The target was the LCI fold domain-containing protein from Morganellaceae, and the binder was a 92-residue miniprotein. Every structure and outcome described here was computed by a structure prediction model; none has been tested at the bench.

Target sequence: MFKKLLMVGAMAAGVFMSSNAMALNKCQNDNVPRNIGGNLYEMYIVNPTDNFANTFERFGIKWYFKGKMGKCEFHTGRPAYQAYYQGRK
Starting binder sequence: DEKRKKIIKALIPEVEDTIEALKKGENNVYIQAQFKDGLFLDVEKEGGEYVVYYDPKPGKDPFSDKALKKRSSDRDEIIKALEEVLEELKAQ

Structure prediction before any mutation:
């Protein structure tokens, strides 16, 4: 187990505390459900506007909104919005 | 409805710019919209191929054969598919 993958102990905090400005991360483009244990799946949704349903049904799974991931960037350089969903099959 | 119109208006320039990027030889294109029961669009590169998924009324599986418009390593085929998608978006 790589318990020390972030020696500074706060990977997000280390990135936040960086003095260097970074471009927005590219949008996560993983468009298929991932199994994360048992019958639980996760998936990310990307939209050009900050509009996300509380629930929806796709891939034979009812998906529940779990949180906004914030802005990301399309290859065109324009911001988009990403949200995290989970659901059980 | 109003949310669907907003997404379509935001997507049109993304599709237009993706067409132009492909014409200029850019390789790593990615745009997506997934609006509950209202619209699905996904354009990306998977390995050596580009894929275009578009469905104005997606079902339970947005990556189904119904939504697949083109999968090809040939940029011109992808550009043609995106031009068709663009016309459909503008016709909304």
């Amino acid at each position: 187990m790589f318990k020390k993958l972030l020696m500074v102990g706060a990977m997000a905090a280390g990135v936040f505390m960086s003095s260097n400005a970074m471009a927005l991360n590219k949008c996560q483009n993983d468009n298929v459900p991932r199994n994360i244990g048992g019958n639980l799946y996760e998936m990310y949704i990307v939209n050009p506007t900050d509009n996300f349903a509380n629930t929806f049904e796709r891939f034979g799974i009812k998906w529940y909104f779990k949180g906004k991931m914030g802005k990301c960037e399309f290859h065109t350089g324009r911001p988009a919005y990403q949200a995290y969903y989970q659901g059980r099959k | 409805d109003e949310k669907r119109k907003k997404i379509i208006k935001a997507l049109i320039p993304e599709v237009e710019d993706t067409i132009e990027a492909l014409k200029k030889g850019e390789n790593n294109v990615y745009i997506q919209a997934q609006f509950k029961d209202g619209l699905f669009l996904d354009v990306e590169k998977e390995g050596g191929e580009y894929v275009v998924y578009y469905d104005p009324k997606p079902g339970k599986d947005p990556f189904s054969d119904k939504a697949l418009k083109k999968r090809s390593s040939d940029r011109d085929e992808i550009i043609k598919a995106l031009e068709e998608v663009l016309e459909e978006l503008k016709a909304q």

In the starting design, the binder's first helix lay across the target's P48, F74, T76 and R78. A10 and L11 rested against P48, while E14 and D17 formed salt bridges with R78. The binder's first strand ran beside the target's I45 to P48, where Q32 hydrogen-bonded to N31 and to the backbone of V46. D42 and E44, on the second strand, also hydrogen-bonded to N31. In later loops, K60 lay against the target's E57 and F63 against N31. This design was the first incumbent, the design each variant had to beat.

**Variant 1: F63→V**

The change was F63→V, in a loop of the binder. Predicted binding to the target moved upward, and by a large margin. F63 had rested on the target's polar N31; V63 made no lasting contact. Elsewhere Y30 gained contact with F74, and F35 with F52 and A53, while E44 lost its hydrogen bond to N31. A large aromatic ring was probably a poor match for a polar asparagine. V63 was carried forward.

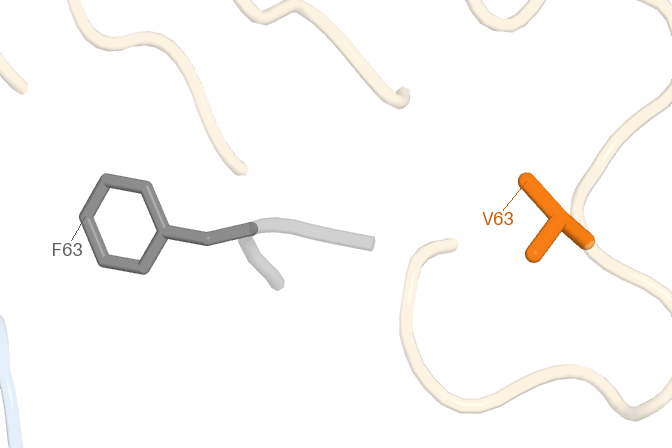
Close-up of F63→V, with the old side chain gray and the new one orange, the old binder laid onto the new pose; target residues are blue in these views, but none is close enough to be drawn here. Throughout, dashed lines are the polar contacts of just the one model drawn; only those that persist from model to model count as bonds in the text.

**Variant 2: I7→N**

The change was I7→N, on the first helix. With N7 in place, the complex was predicted to be far less stable, and the incumbent stayed. I7 had lain against the target's P48 and N51. N7 kept N51 and hydrogen-bonded to T49, but lost P48, and the binder shifted. F35 gained N47 and P48, and D42 a salt bridge with R58, while E14 lost T76 and Y30 lost C27 and Q28. The new hydrogen bond may not have repaid the lost apolar contact of I7.

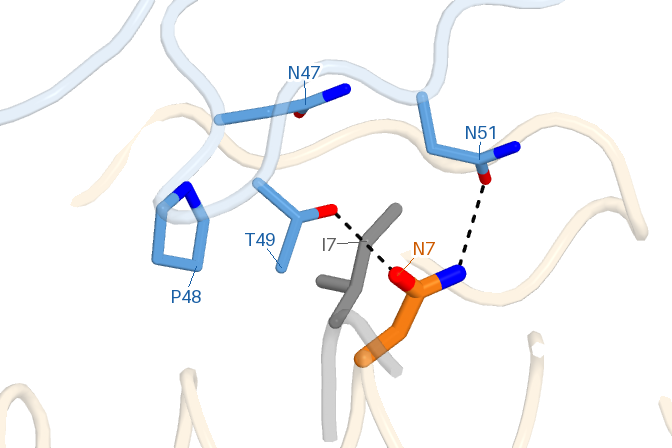
Close-up of I7→N, with the target's N47, P48, T49 and N51.

**Variant 3: K3→R, A21→S and D42→N**

The changes were K3→R and A21→S on the first helix and D42→N on the second strand. With them, the binder was predicted to hold the target far less firmly, so none was kept. K3 had lain against the target's N51, A21 had lightly met H75, and D42 had sat near N31. The variant could not be placed reliably, so its new contacts are unknown. K3→R preserved a positive charge, whereas D42→N removed a negative one, but nothing here separates their effects.

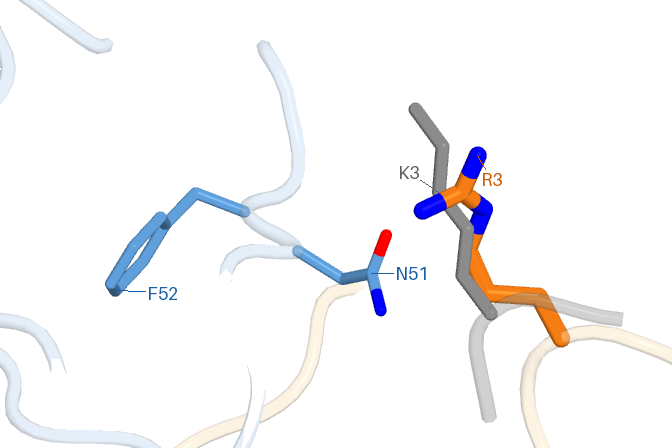
Close-up of K3→R, the variant laid onto the earlier design's pose, with the target's N51 and F52.

**Variant 4: E14→W, Q32→H and A33→D**

The binder was altered by E14→W on the first helix and by Q32→H and A33→D on the first strand. Its predicted grip was greatly loosened, and the incumbent stayed. W14 gave up E14's salt bridge with the target's R78 but covered N47, P48, F74, R78 and A80. H32 lost the hydrogen bond to V46's backbone, and D33 only grazed N47. The binder shifted; D42 and E44 reached R58, while I7 and L11 left P48. Putting a charge at 33, beside V46 and P48, was a plausible cost, though the three changes were never separated.

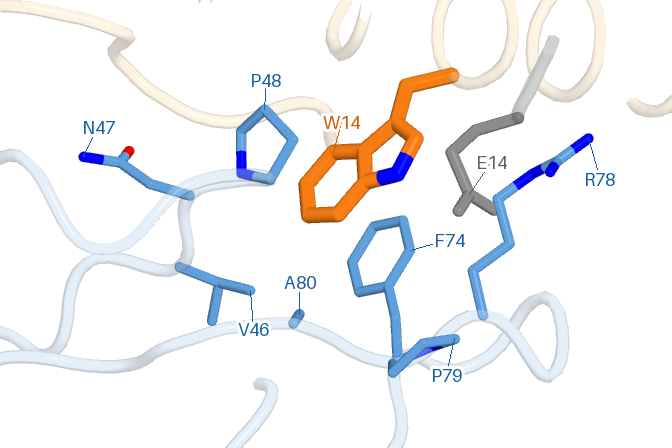
Close-up of E14→W, with the target's V46, N47, P48, F74, R78, P79 and A80.

**Variant 5: L11→I and I31→Y**

Here L11→I changed the first helix and I31→Y the first strand. Binding was expected to decrease greatly relative to the incumbent, which stayed. L11 had rested on the target's P48 and I31 on F74. No dependable placement emerged, so the replacement contacts cannot be read. L11→I kept an apolar side chain of similar size, while Y31 was bulkier and carried a hydroxyl; limited room at 31 is one possible reason.

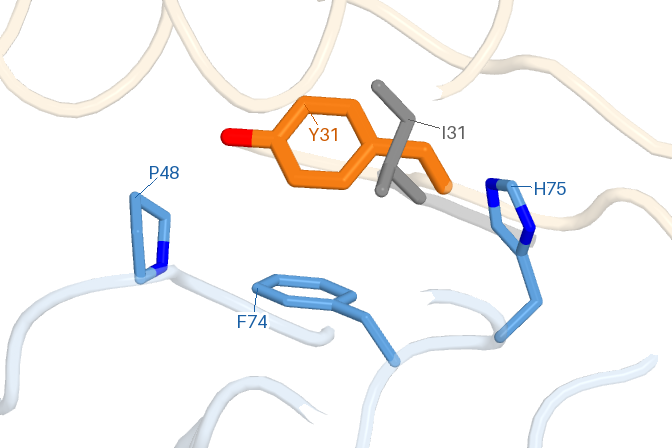
Close-up of I31→Y, with the target's P48, F74 and H75.

**Variant 6: E14→P, F35→M and Y53→I**

The changes were E14→P on the first helix, F35→M on the first strand and Y53→I on the third. Predicted binding moved sharply downward, and the incumbent stayed. E14 had bridged to the target's R78 and hydrogen-bonded to T76, F35 had covered F52 and A53, and Y53 had lightly met R58. The variant's position was too uncertain to show what replaced them. Proline tends to disrupt a helix, which may have contributed, but the changes came as a set.

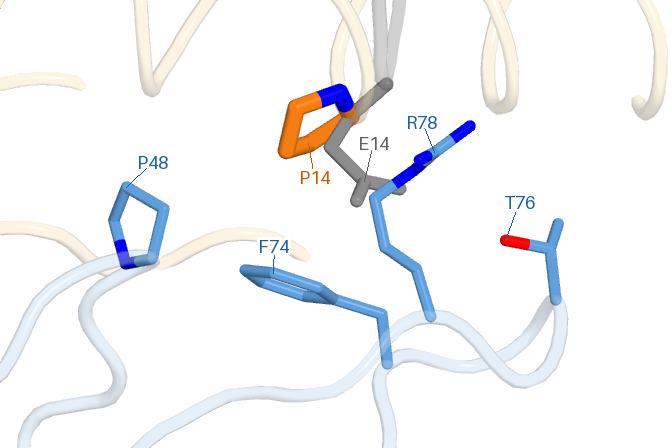
Close-up of E14→P, with the target's P48, F74, T76 and R78.

**Variant 7: I7→N, E14→W and Q32→N**

The changes were I7→N and E14→W on the first helix and Q32→N on the first strand. Together they were predicted to make the complex far more stable, and all three were carried forward. N7 hydrogen-bonded to the target's T49 and N51. W14 covered V46, N47, P48, F74 and A80, and N32 hydrogen-bonded to N31 and to the backbones of Y44 and V46. As the binder shifted, Y30 gained H75, while K3 lost N51 and T18 lost H75. The broad apolar face of W14 may have made up for the loss of I7 from P48, but the credit belongs to the set.

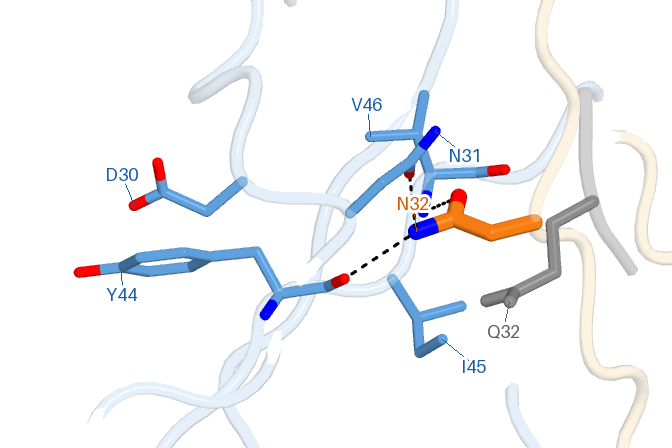
Close-up of Q32→N, the old binder laid onto the new pose, with the target's D30, N31, Y44, I45 and V46.

**Variant 8: L39→P**

The change was L39→P, on the second strand. The binder was predicted to hold the target about as firmly as before, and the incumbent was kept. Neither L39 nor P39 had a lasting target contact. Nearby, D37 gained hydrogen bonds to the target's N51, while N32 lost the one to Y44's backbone. A position facing away from the target would be expected to matter little.

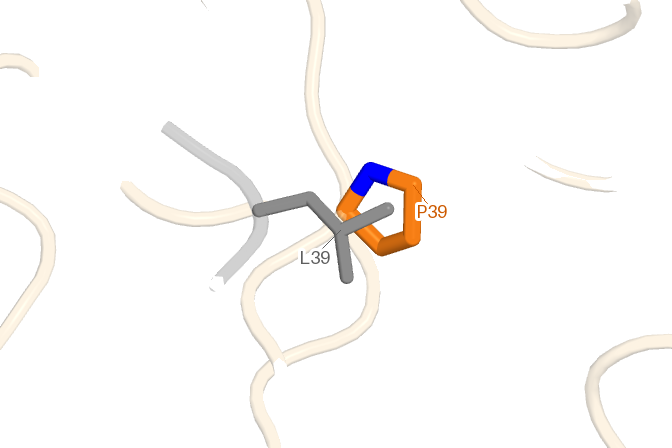
Close-up of L39→P, with no target residue close enough to be drawn.

**Variant 9: K6→M and F40→H**

The binder was altered by K6→M on the first helix and F40→H on the second strand. Its predicted grip was tightened, a plain gain, and both changes were carried forward. Residue 6 only grazed the target's T49 before and after, and residue 40 had no lasting contact either way. Elsewhere P62 gained A53 and a backbone hydrogen bond with E57, V63 gained E57, and N32 lost Y44's backbone. The direct contacts do not explain the gain, nor show which change mattered.

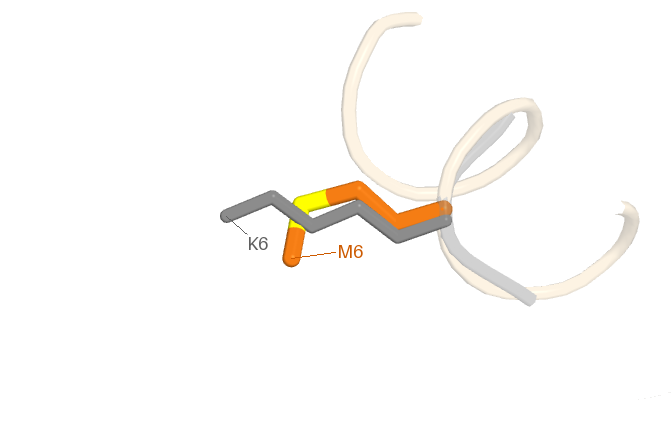
Close-up of K6→M, with no target residue close enough to be drawn.

**Variant 10: L39→P**

L39→P was tried again, now on the new incumbent. Binding was expected to stay about level, and the change was not adopted. Residue 39 again lacked a lasting target contact. N32 gained the target's N31, K36 gained F52 and D37 gained N51, while Y30 lost N31, K36 lost N54 and P62 lost A53. These small exchanges fit a position remote from the interface.

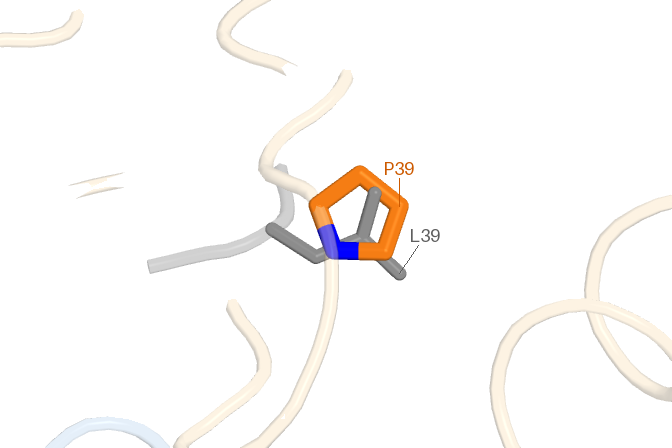
Close-up of L39→P on the newer incumbent, with no target residue close enough to be drawn.

**Variant 11: D61→N and V63→F**

The changes were D61→N and V63→F, both in a binder loop. Predicted binding moved downward, and the incumbent stayed. N61 only grazed the target's E57, as D61 had grazed T55. F63 reached both E57 and R58, where V63 had met E57 alone, yet P62 lost A53 and F56. An aromatic ring among charged residues was probably a poor trade, though D61→N may have shared in the loss.

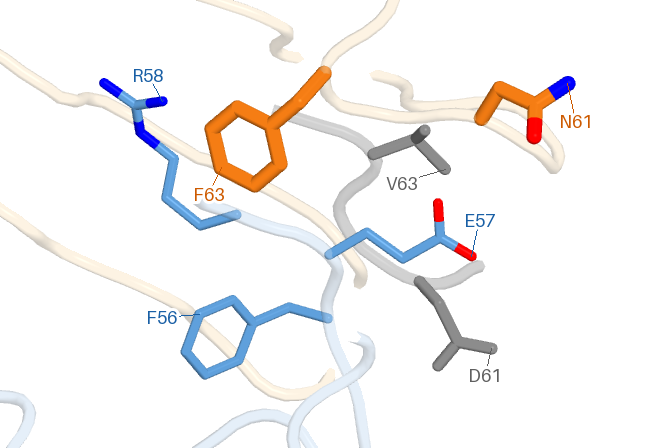
Close-up of V63→F and D61→N, the old binder laid onto the new pose, with the target's F56, E57 and R58.

**Variant 12: F35→N and D42→E**

The changes were F35→N on the first strand and D42→E on the second. The complex was predicted to be far less stable, and the incumbent stayed. F35 had covered the target's N47 and P48, and D42 had formed a salt bridge with R58. The variant had no trustworthy placement. D42→E kept the negative charge, while N35 gave up a large apolar ring, so the latter seems the likelier cause.

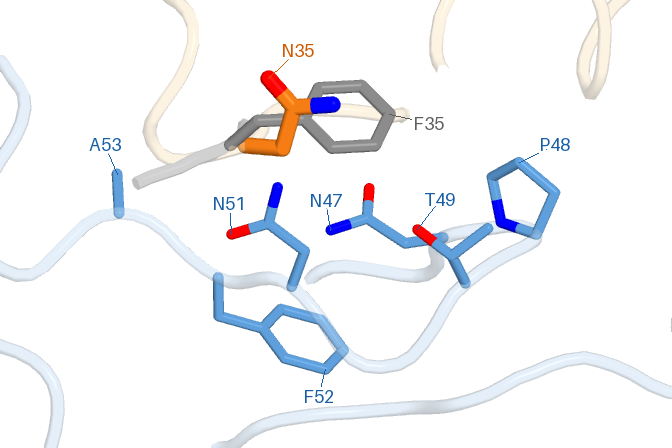
Close-up of F35→N, with the target's N47, P48, T49, N51, F52 and A53.

**Variant 13: P13→R and Y30→E**

The changes were P13→R on the first helix and Y30→E in a loop. The binder was predicted to hold the target less firmly, and neither was kept. R13 lay against the target's R78, a pairing of like charges. Y30 had covered N31, F74 and H75; E30 kept only the backbone hydrogen bond to H75. Losing the aromatic ring probably hurt, though R13 could have contributed.

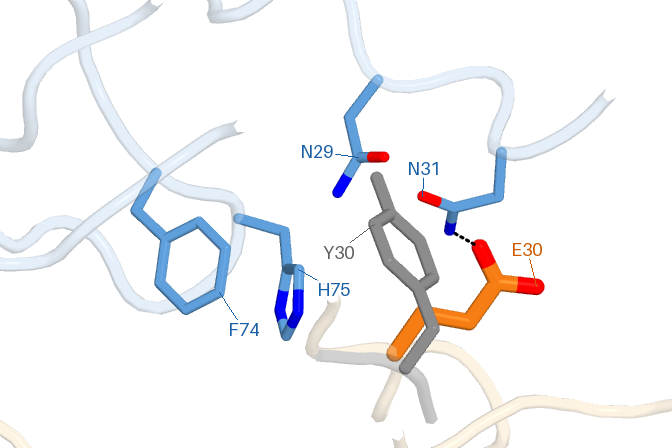
Close-up of Y30→E, with the target's N29, N31, F74 and H75.

**Variant 14: F35→H and D65→E**

The binder was altered by F35→H on the first strand and D65→E in a loop. Its predicted grip was greatly loosened, and the incumbent stayed. H35 kept the target's P48 but lost N47. D65 had formed a salt bridge with R58 and hydrogen bonds with E57, F59 and G60; E65 held none of them. The longer acid apparently did not fit this spot, but the two losses cannot be weighed separately.

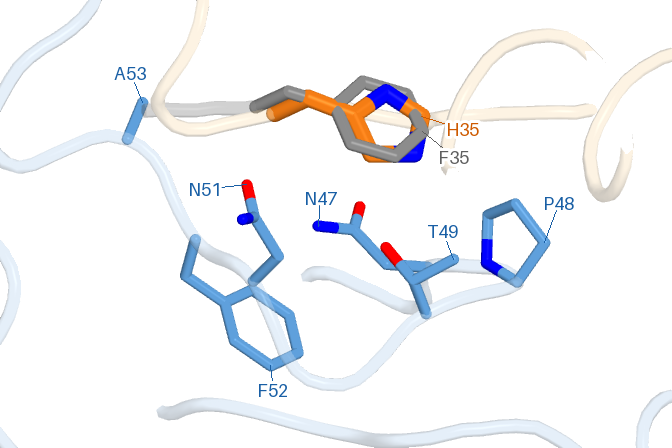
Close-up of F35→H, with the target's N47, P48, T49, N51, F52 and A53.

**Variant 15: I31→F and Y53→E**

Here I31→F changed the first strand and Y53→E the third. Binding was expected to decrease relative to the incumbent, which stayed. Both new side chains made sensible contacts: F31 lay against the target's F74, and E53 formed a salt bridge with R58. But Y30 lost F74 and H75, and Q34 lost I45. The bulkier F31 may have crowded Y30 away from F74.

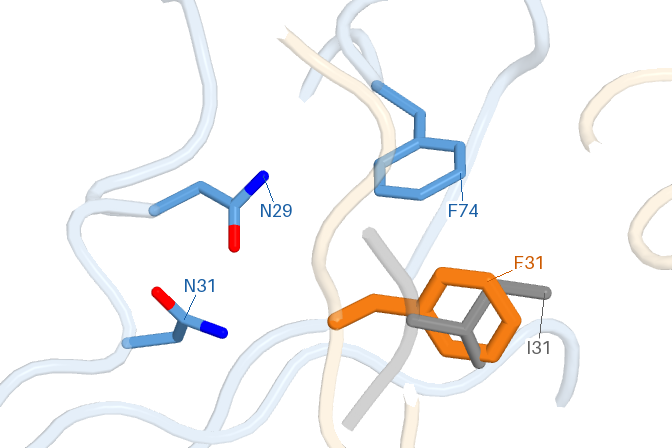
Close-up of I31→F, with the target's N29, N31 and F74.

**Variant 16: N28→S and D65→R**

The changes were N28→S and D65→R, both in loops. Predicted binding moved downward, and the incumbent stayed. Residue 28 grazed the target's H75 in either form. R65 lost every lasting contact D65 had made, including the salt bridge with R58, and P62 and S64 lost their backbone hydrogen bonds with E57. Repulsion between R65 and R58, both positive, is a likely reason.

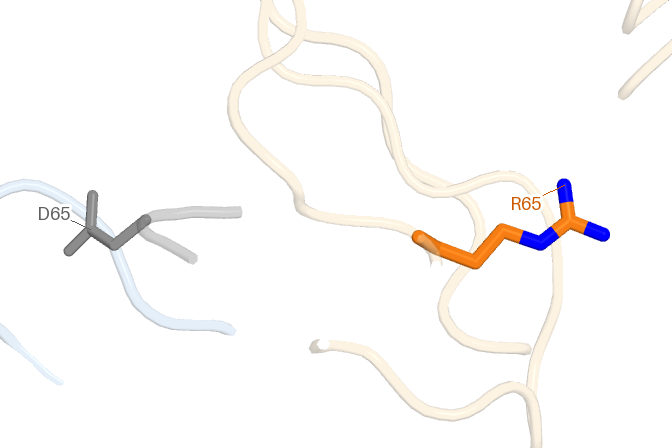
Close-up of D65→R, the old binder laid onto the new pose, with no target residue close enough to be drawn.

**Variant 17: F35→K**

The only change was F35→K, on the first strand. The complex was predicted to be far less stable, and the incumbent stayed. F35 had covered the target's N47 and P48; the position of K35 could not be settled. A charged, flexible chain is a poor substitute for an aromatic ring against proline, and here no other change shared the blame.

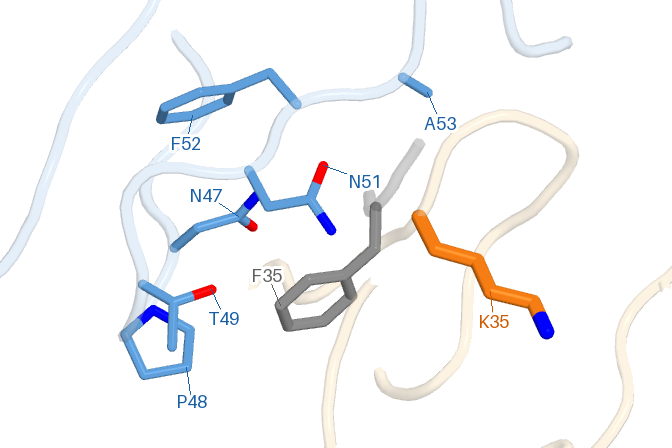
Close-up of F35→K, with the target's N47, P48, T49, N51, F52 and A53.

**Variant 18: N7→D**

The only change was N7→D, on the first helix. The binder was predicted to hold the target far less firmly, and the incumbent stayed. D7 kept the hydrogen bonds to the target's T49 and N51 and even rested against T49. Farther away, Y30 lost F74 and H75, and E44 lost F59. The added negative charge may have been unwelcome, but the local contacts do not explain so large a drop.

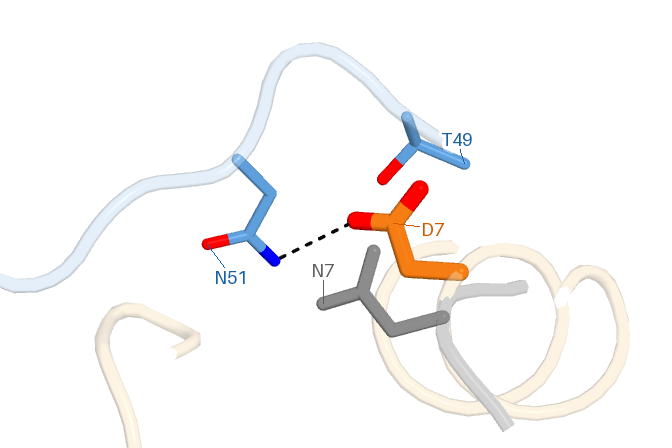
Close-up of N7→D, with the target's T49 and N51.

**The final design**

The best design was Variant 9, carrying K6→M, I7→N, E14→W, Q32→N, F40→H and F63→V. It was predicted to bind far better than the starting design.

Final binder sequence: DEKRKMNIKALIPWVEDTIEALKKGENNVYINAQFKDGLHLDVEKEGGEYVVYYDPKPGKDPVSDKALKKRSSDRDEIIKALEEVLEELKAQ

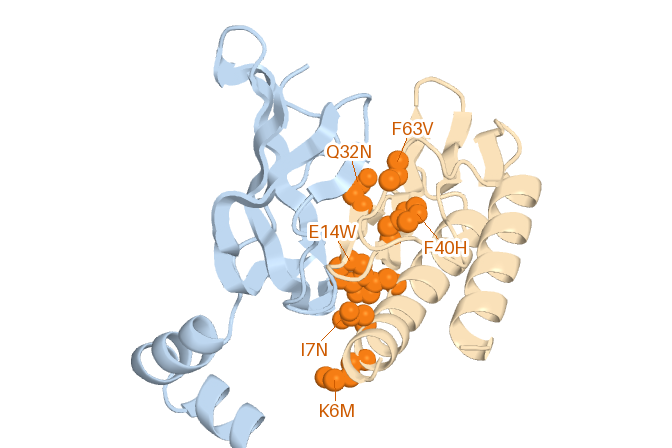
The whole final complex, with the target pale blue, the binder pale orange and the side chains that differ from the start shown as orange spheres.

**What this target wants from a binder**

The predictions favor an apolar, partly aromatic surface over the target's P48 and F74. F35 is the clearest case: lysine alone was costly there, and asparagine, histidine and methionine all failed in company. Tyrosine at 30 suits N31, F74 and H75. Tryptophan at 14 covers P48 and F74 well, but it succeeded only alongside N7 and N32 and failed with H32 and D33. At 31, isoleucine outlasted tyrosine and phenylalanine, though each was tested with another change.

The target's R58 and R78 favor acids. D42, E44, E46 and D65 meet R58, and D17 meets R78. At 65, neither glutamate nor arginine served, though both were tested in pairs. Position 7 favors a neutral asparagine near T49 and N51, but only in the right setting: it lost alone on the early design and won with W14 and N32. Position 63 favors a small apolar residue over phenylalanine.

What to avoid is polar or charged replacements at 35, positive charge facing R58 or R78, and large rings at 63. Position 39 appears free to vary, while the gain from M6 and H40 is a reminder that contacts do not explain everything.